User: A loop methionine, touched by both of the binder's contacting helices, marks this site on a DUF306 domain-containing protein from Hydrogenophaga.

The target is: MPLRTTRFFSIATLAIAGTLGACAASAPSPEPEPLWGSEWRLQSIAGQAALPQPAATLVFPQPGQVVGHGSCNRFSGAVEVEKDRLKFGPLMSTKMACPGGASEQESRYLGALQNAQRYEVQGDTLLIHAQGLDQPLRLVRTAPRK

The starting 74-residue minibinder is: SKEYLAEFLAEAIEDLLEHVRSGKLSKEDALERIAQMKDSLRDMAENHGFFSNPAIFRHFMGMLDDAEEKIRAQ

Co-folded model of the target and the binder:
Amino acid sequence: MPLRTTRFFSIATLAIAGTLGACAASAPSPEPEPLWGSEWRLQSIAGQAALPQPAATLVFPQPGQVVGHGSCNRFSGAVEVEKDRLKFGPLMSTKMACPGGASEQESRYLGALQNAQRYEVQGDTLLIHAQGLDQPLRLVRTAPRK
Amino acid sequence: SKEYLAEFLAEAIEDLLEHVRSGKLSKEDALERIAQMKDSLRDMAENHGFFSNPAIFRHFMGMLDDAEEKIRAQ
């Protein structure tokens, strides 16, 4: 009985394909997208929709710096980013009073930023996870200006 | 670039001066807010690696010092 008649086809191909499939399943998670140079508009705070106007914003113009608008006042400060960790330093603001719920939203927004711990970027969406919130801040990427 | 912080400070100072002039903010409250902004700049320099050139830090502190003089003059 020839030893090769029924076994040539099955040994080399199927075993190698199965092994390759198993190895591919162990790929590490990708690094988070860098924030520097990005611009964002607040969509919601812990599932509560943000005011449509005035827009609250978050801008990372260069490493270590953050600026934005809280719907009432502009703000600026330091930010530390390490992998998916995110921590804001003190945020400078004039803290003027505004009508129409803008002051209340700004207080919630800046307060959540002060408690930020981690972030994720999913295409045009930025999620910021903050201590004490059961859902993240959700922000949408703004189009680059020409 | 540092232009964002310069722009922020210039606009914040103009807003404070306008609110003092219009009576919407007291001189004392405006001076306190400038003092808080100075503290934030010091924190950025000391704890977050900002202003490797100390002349830049002094420039921003000078902007806030000038604002204090203008507030006191109103």
């Amino acid at each position: 009985m020839p030893l090769r008649t029924t076994r040539f086809f099955s040994i080399a191909t199927l075993a190698i394909a199965g092994t390759l499939g198993a190895c591919a399943a162990s790929a590490p998670s990708p690094e988070p997208e860098p924030l520097w140079g990005s611009e964002w508009r607040l969509q919601s705070i812990a599932g509560q929709a943000a005011l449509p106007q005035p827009a609250a914003t978050l801008v990372f113009p260069q490493p270590g710096q953050v600026v934005g608008h809280g719907s009432c006042n502009r703000f600026s400060g330091a930010v530390e980013v390490e992998k998916d960790r995110l921590k804001f330093g003190p945020l400078m603001s004039t803290k003027m009073a505004c009508p129409g719920g803008a002051s209340e939203q700004e207080s919630r927004y800046l307060g959540a930023l002060q408690n930020a711990q981690r972030y994720e970027v999913q295409g045009d969406t930025l999620l910021i996870h903050a201590q004490g919130l059961d859902q993240p801040l959700r922000l949408v990427r703004t189009a680059p200006r020409k | 670039s540092k232009e964002y912080l310069a722009e922020f400070l210039a606009e914040a100072i103009e807003d404070l001066l306008e609110h003092v002039r219009s009576g919407k903010l007291s001189k004392e409250d405006a001076l306190e807010r400038i003092a808080q902004m100075k503290d934030s700049l010091r924190d950025m320099a000391e704890n977050h690696g900002f202003f490797s050139n100390p002349a830049i830090f002094r420039h921003f502190m000078g902007m806030l010092d000038d604002a204090e003089e203008k507030i006191r003059a109103q």

What evidence do we have about its variants?

Reply: The structures and binding outcomes are all predictions, with no measured affinities behind them. Each variant is made from the current lead and compared with it.

User: A12, in the binder's first helix, just grazes target T94. Say what A12G does to the interaction.

Reply: It is predicted to loosen it, and no reliable bound arrangement emerges. Glycine's flexibility probably destabilizes the helix.

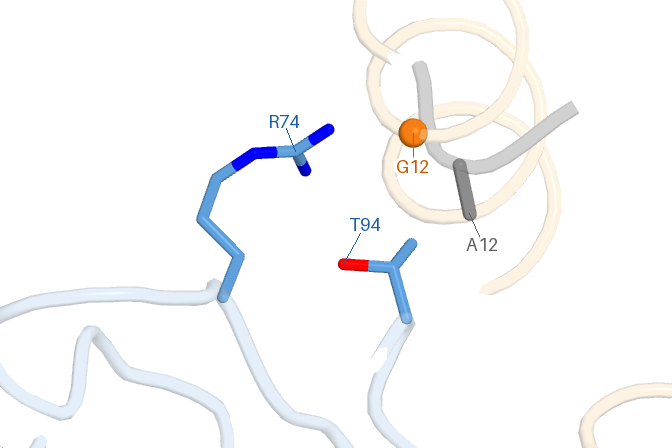
A12G is shown near target R74 and T94, with the old side chain gray, the new one orange and target residues blue. In every panel, a dashed line is a polar contact in that particular model; the text counts only contacts that most of the models share.

User: D43, in the second helix, rests against target P90. Does D43Y make the binder less effective?

Reply: No, it is predicted to be more effective, and this becomes the current lead. Tyrosine covers target A78, G89 and P90 and hydrogen-bonds to E80, while binder Q36 and M37 gain contacts. The broader coverage likely helps.

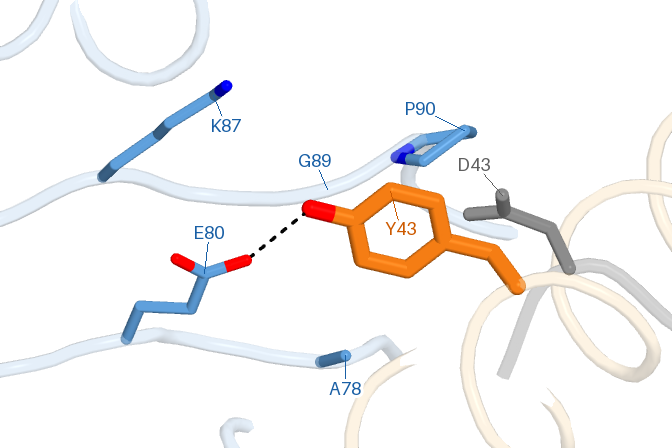
D43Y is shown with target A78, E80, K87, G89 and P90.

User: F8, in the first helix, lies against target R74, F75, S76 and M92. Does F8V reduce the binder's hold?

Reply: Yes, the modelled hold is greatly reduced, with no dependable placement on the target. Valine is probably too short to span that patch.

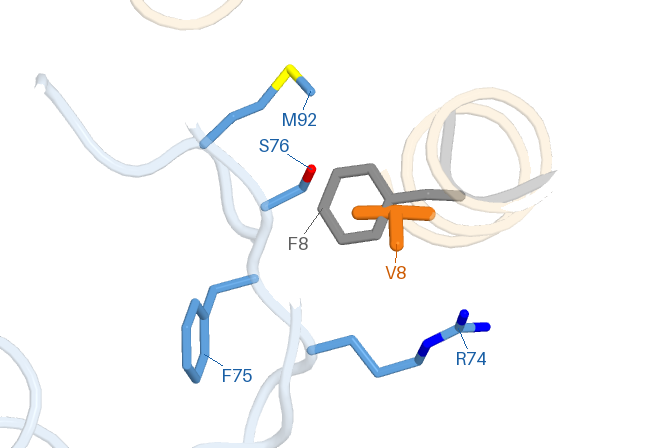
F8V is shown with target R74, F75, S76 and M92.

User: R33, in the second helix, hydrogen-bonds to the backbone of target T94 and K95 and leans on K95. R33D would impair recognition. True?

Reply: Not true; predicted recognition stays about steady, and the lead keeps arginine. Aspartate touches target K95 without either hydrogen bond. Attraction to the lysine may compensate.

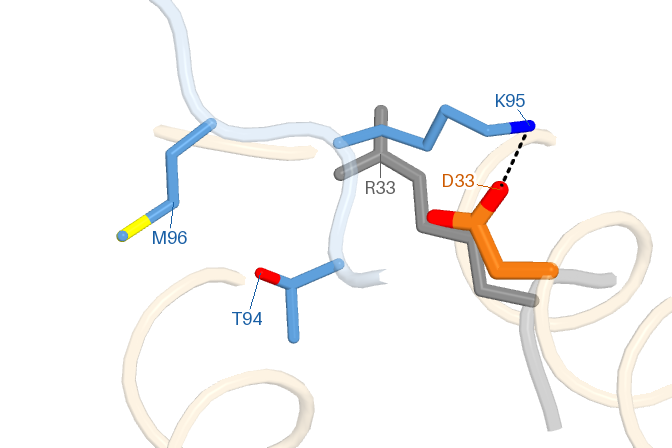
R33D is shown with target T94, K95 and M96.

User: First-helix E11 forms a salt bridge with target R74, and loop residue L25 brushes target M96. What does E11Y+L25K do to the interaction?

Reply: It is expected to loosen it sharply. Tyrosine trades the bridge for contact with target T94, lysine skims target K95, and binder R33 loses its hydrogen bonds. The lost charge pair or repulsion between lysines could be responsible, but neither replacement is tried alone.

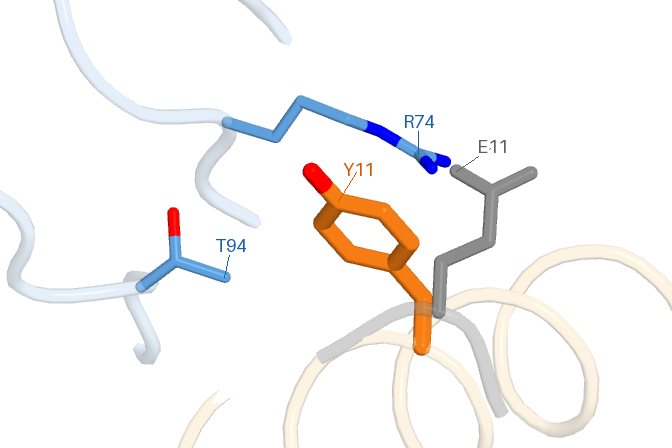
E11Y is shown with target R74 and T94.

User: Y4, early in the first helix, touches target V67, while binder Y43 meets target A78, E80, G89 and P90. Does Y4P+Y43E render the binder less effective?

Reply: No, it is computed to be far more effective, and both replacements enter the current lead. Proline meets target P61 and Q65, and glutamate keeps only target P90. Binder M44, H48 and F50 gain contacts with target P90, G89 and A78, respectively. Proline often suits a helix's first turn, and the binder may settle better, but the credit cannot be divided.

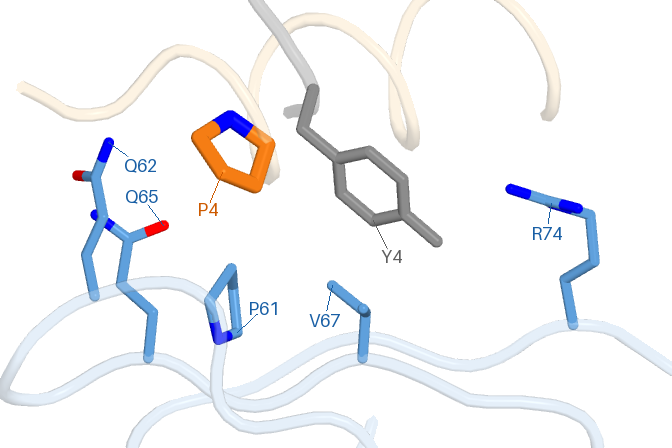
Y4P is shown with target P61, Q62, Q65, V67 and R74.

User: Binder F8 still covers target R74, F75, S76 and M92. Does F8Y weaken the hold?

Reply: No, the predicted hold is essentially unaffected, and phenylalanine stays. Tyrosine contacts target V67, G68 and R74, and binder L5 joins the interface. An aromatic ring seems to serve even when shifted.

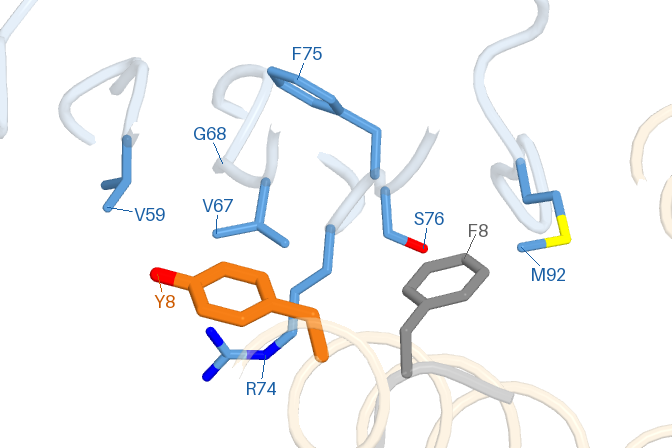
F8Y is shown with target V59, V67, G68, R74, F75, S76 and M92.

User: Binder R33 now rests on target T94 and bonds to the backbone of T94 and K95. R33H would impair recognition. True?

Reply: True, modelled recognition is severely impaired. Histidine touches both residues but bonds only to T94, and binder Q36, S40 and M44 each lose a contact. The second helix may sit less well.

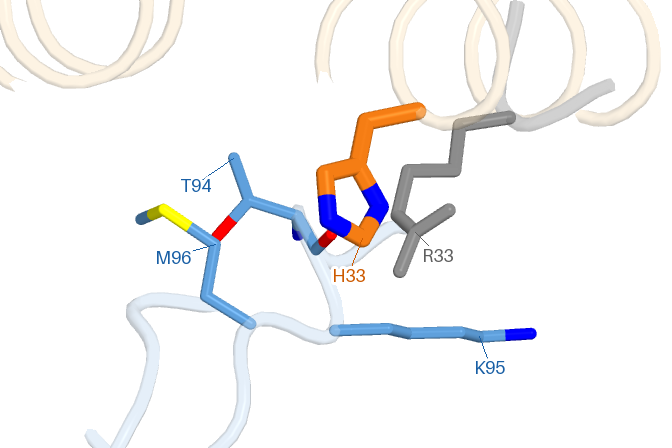
R33H is shown with target T94, K95 and M96.

User: Return to binder F8, on target R74, F75, S76 and M92. Say what F8Q does to the interaction.

Reply: The predicted interaction becomes much looser. Glutamine touches target V67, R74 and S76 and hydrogen-bonds to the backbone of G68 and F75, but leaves M92. Taken with valine and tyrosine, this suggests that polar bonds cannot replace a broad aromatic face here.

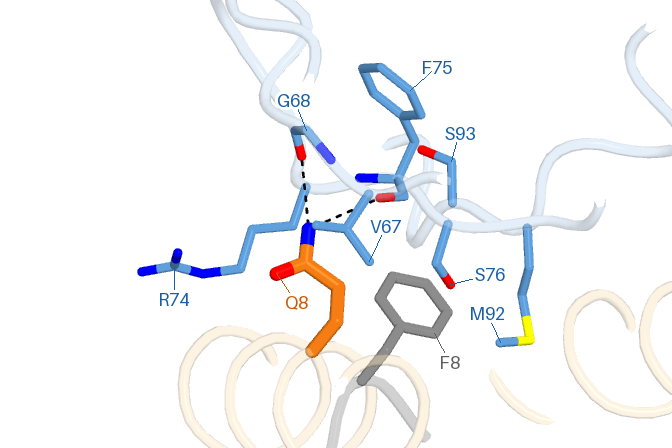
F8Q is shown with target V67, G68, R74, F75, S76, M92 and S93.

User: Given binder R33's bonds to the backbone of target T94 and K95, does R33S make binding less effective?

Reply: Yes, far less effective in the prediction. Serine keeps the bond and contact with target T94 only, while binder S1, S40 and M44 lose contacts. Aspartate gives up both bonds harmlessly in an earlier lead, so those bonds alone don't explain this; the surrounding sequence may matter.

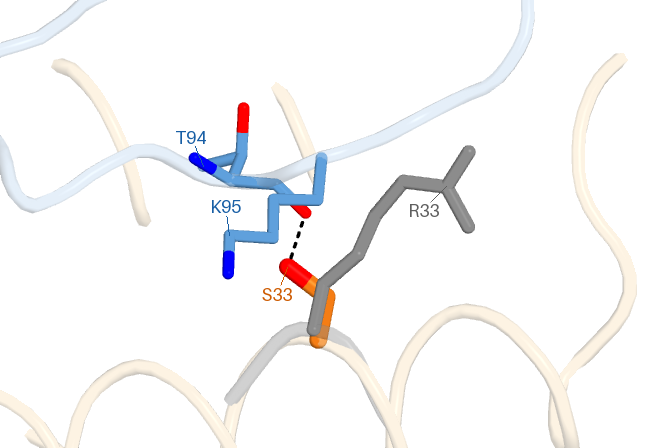
R33S is shown with target T94 and K95, the old binder overlaid on the new pose.

User: H48, in the second helix, hydrogen-bonds to target E80 and touches G89. Does H48K reduce the hold?

Reply: Yes, the computed hold falls steeply. Lysine finds no lasting partner, although it could in principle pair with target E80, and binder S1, M44 and F50 lose contacts. Its flexible chain may settle less readily than a ring.

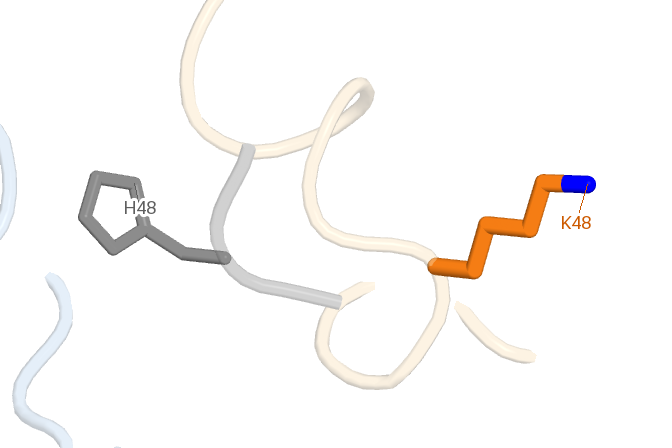
H48K is shown with the old binder overlaid on the new pose and no target residue near enough to draw.

User: Binder H48 therefore remains against target E80 and G89. H48A would impair recognition. True?

Reply: True, predicted recognition suffers, though less than with lysine. Alanine makes no stable target contact, probably because it cannot reach.

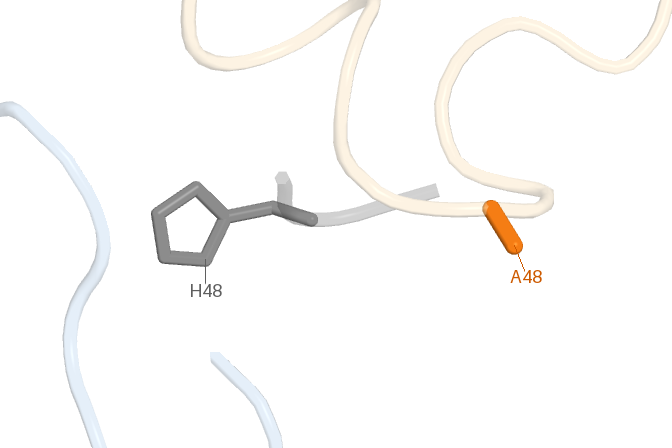
H48A is shown with the old binder superimposed on the new pose and no target residue within drawing range.

User: Starting from the same contacts with target E80 and G89, what does H48F do to the interaction?

Reply: It is predicted to tighten it, and this variant becomes the current lead. Phenylalanine spreads across target A78, E80, K87, F88 and G89. Broad ring packing appears to be worth more here than histidine's hydrogen bond.

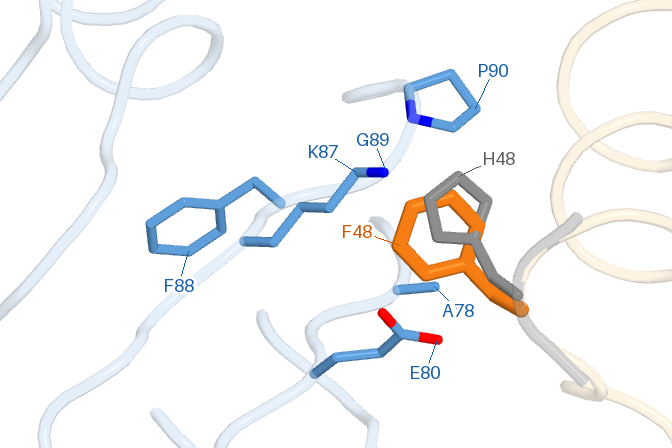
H48F is shown with target A78, E80, K87, F88, G89 and P90.

User: M37, in the second helix, nestles against target M92 and T94. Does M37Y leave the binder less effective?

Reply: Yes, it is expected to be less effective. Tyrosine keeps target M92 and bonds to the S93 backbone but loses T94, and binder L16 leaves target M96. Pliable methionine may fit better than a rigid ring.

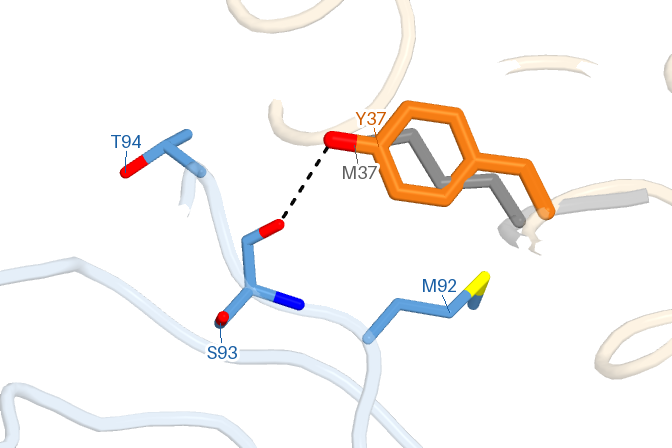
M37Y is shown with target M92, S93 and T94.

User: Neighboring Q36 hydrogen-bonds to target K95. Does Q36D lessen the hold?

Reply: No, the modelled hold is about the same, so glutamine stays. Aspartate forms a salt bridge with that lysine, perhaps gaining no more than it costs to shed water.

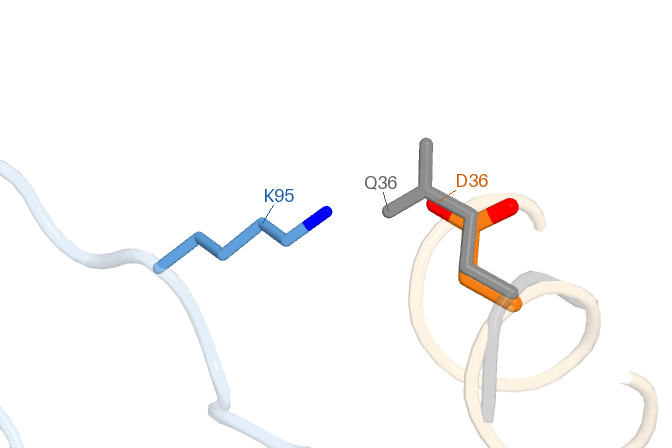
Q36D is shown with target K95.

User: Binder Q36 keeps that bond, and S40, a turn along, touches target P90 and M92. Q36D+S40P would impair recognition. True?

Reply: True, recognition is predicted to decline. Proline keeps serine's partners, but aspartate has no persistent contact and binder M44 leaves target P90. Since Q36D alone is neutral, proline is the likely cause, perhaps by distorting the middle of the helix.

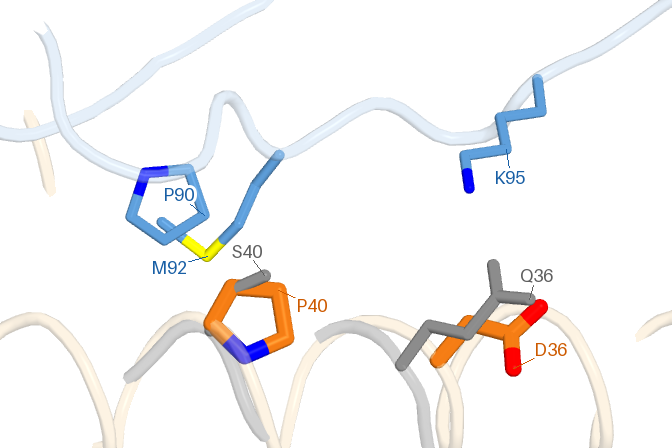
Q36D+S40P is shown with target P90, M92 and K95.

User: H19, in the first helix, lies against target M96. Say what H19N does to the interaction.

Reply: The computed interaction loosens. Asparagine still touches target M96, but binder L16 no longer does. The histidine ring may help enclose that methionine.

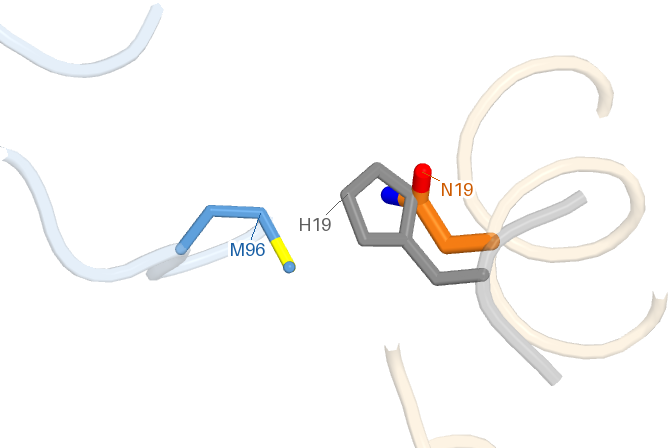
H19N is shown with target M96.

User: Which design comes out best overall?

Reply: The lead carrying Y4P+D43E+H48F relative to the start, which is predicted to bind far better than the original, with a confidently modelled interface.

Its sequence is: SKEPLAEFLAEAIEDLLEHVRSGKLSKEDALERIAQMKDSLREMAENFGFFSNPAIFRHFMGMLDDAEEKIRAQ

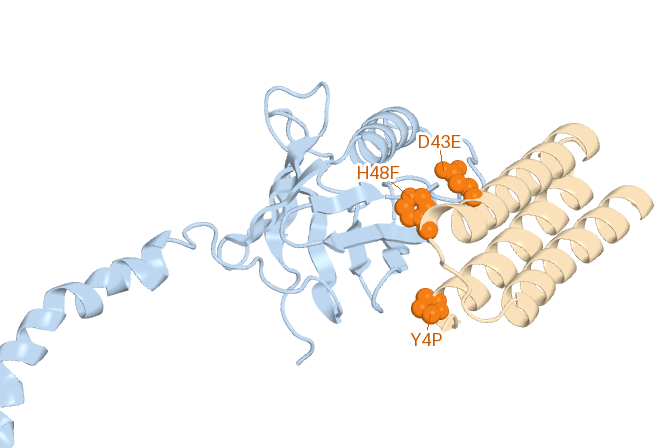
The final complex is shown with the target pale blue, the binder pale orange and side chains that differ from the start as orange spheres.

User: What does this target want from a binder?

Reply: The predictions favor two aromatic anchors: phenylalanine or tyrosine at binder position 8, beside the target's R74 strand, and phenylalanine at 48, over target A78, E80 and K87 through G89. Binder M37, L41 and M44 supply flexible nonpolar packing around target M92, while binder L16 and H19 meet target M96.

They also favor keeping binder R33 against the target's T94 backbone in this lead and, less certainly, binder E11 opposite target R74. Binder position 36 accepts glutamine or aspartate, and proline at 4 with glutamate at 43 is favored as a pair.

They disfavor valine or glutamine at 8, lysine or alanine at 48, glycine at 12, asparagine at 19, tyrosine at 37 and, probably, proline in the middle of the second helix.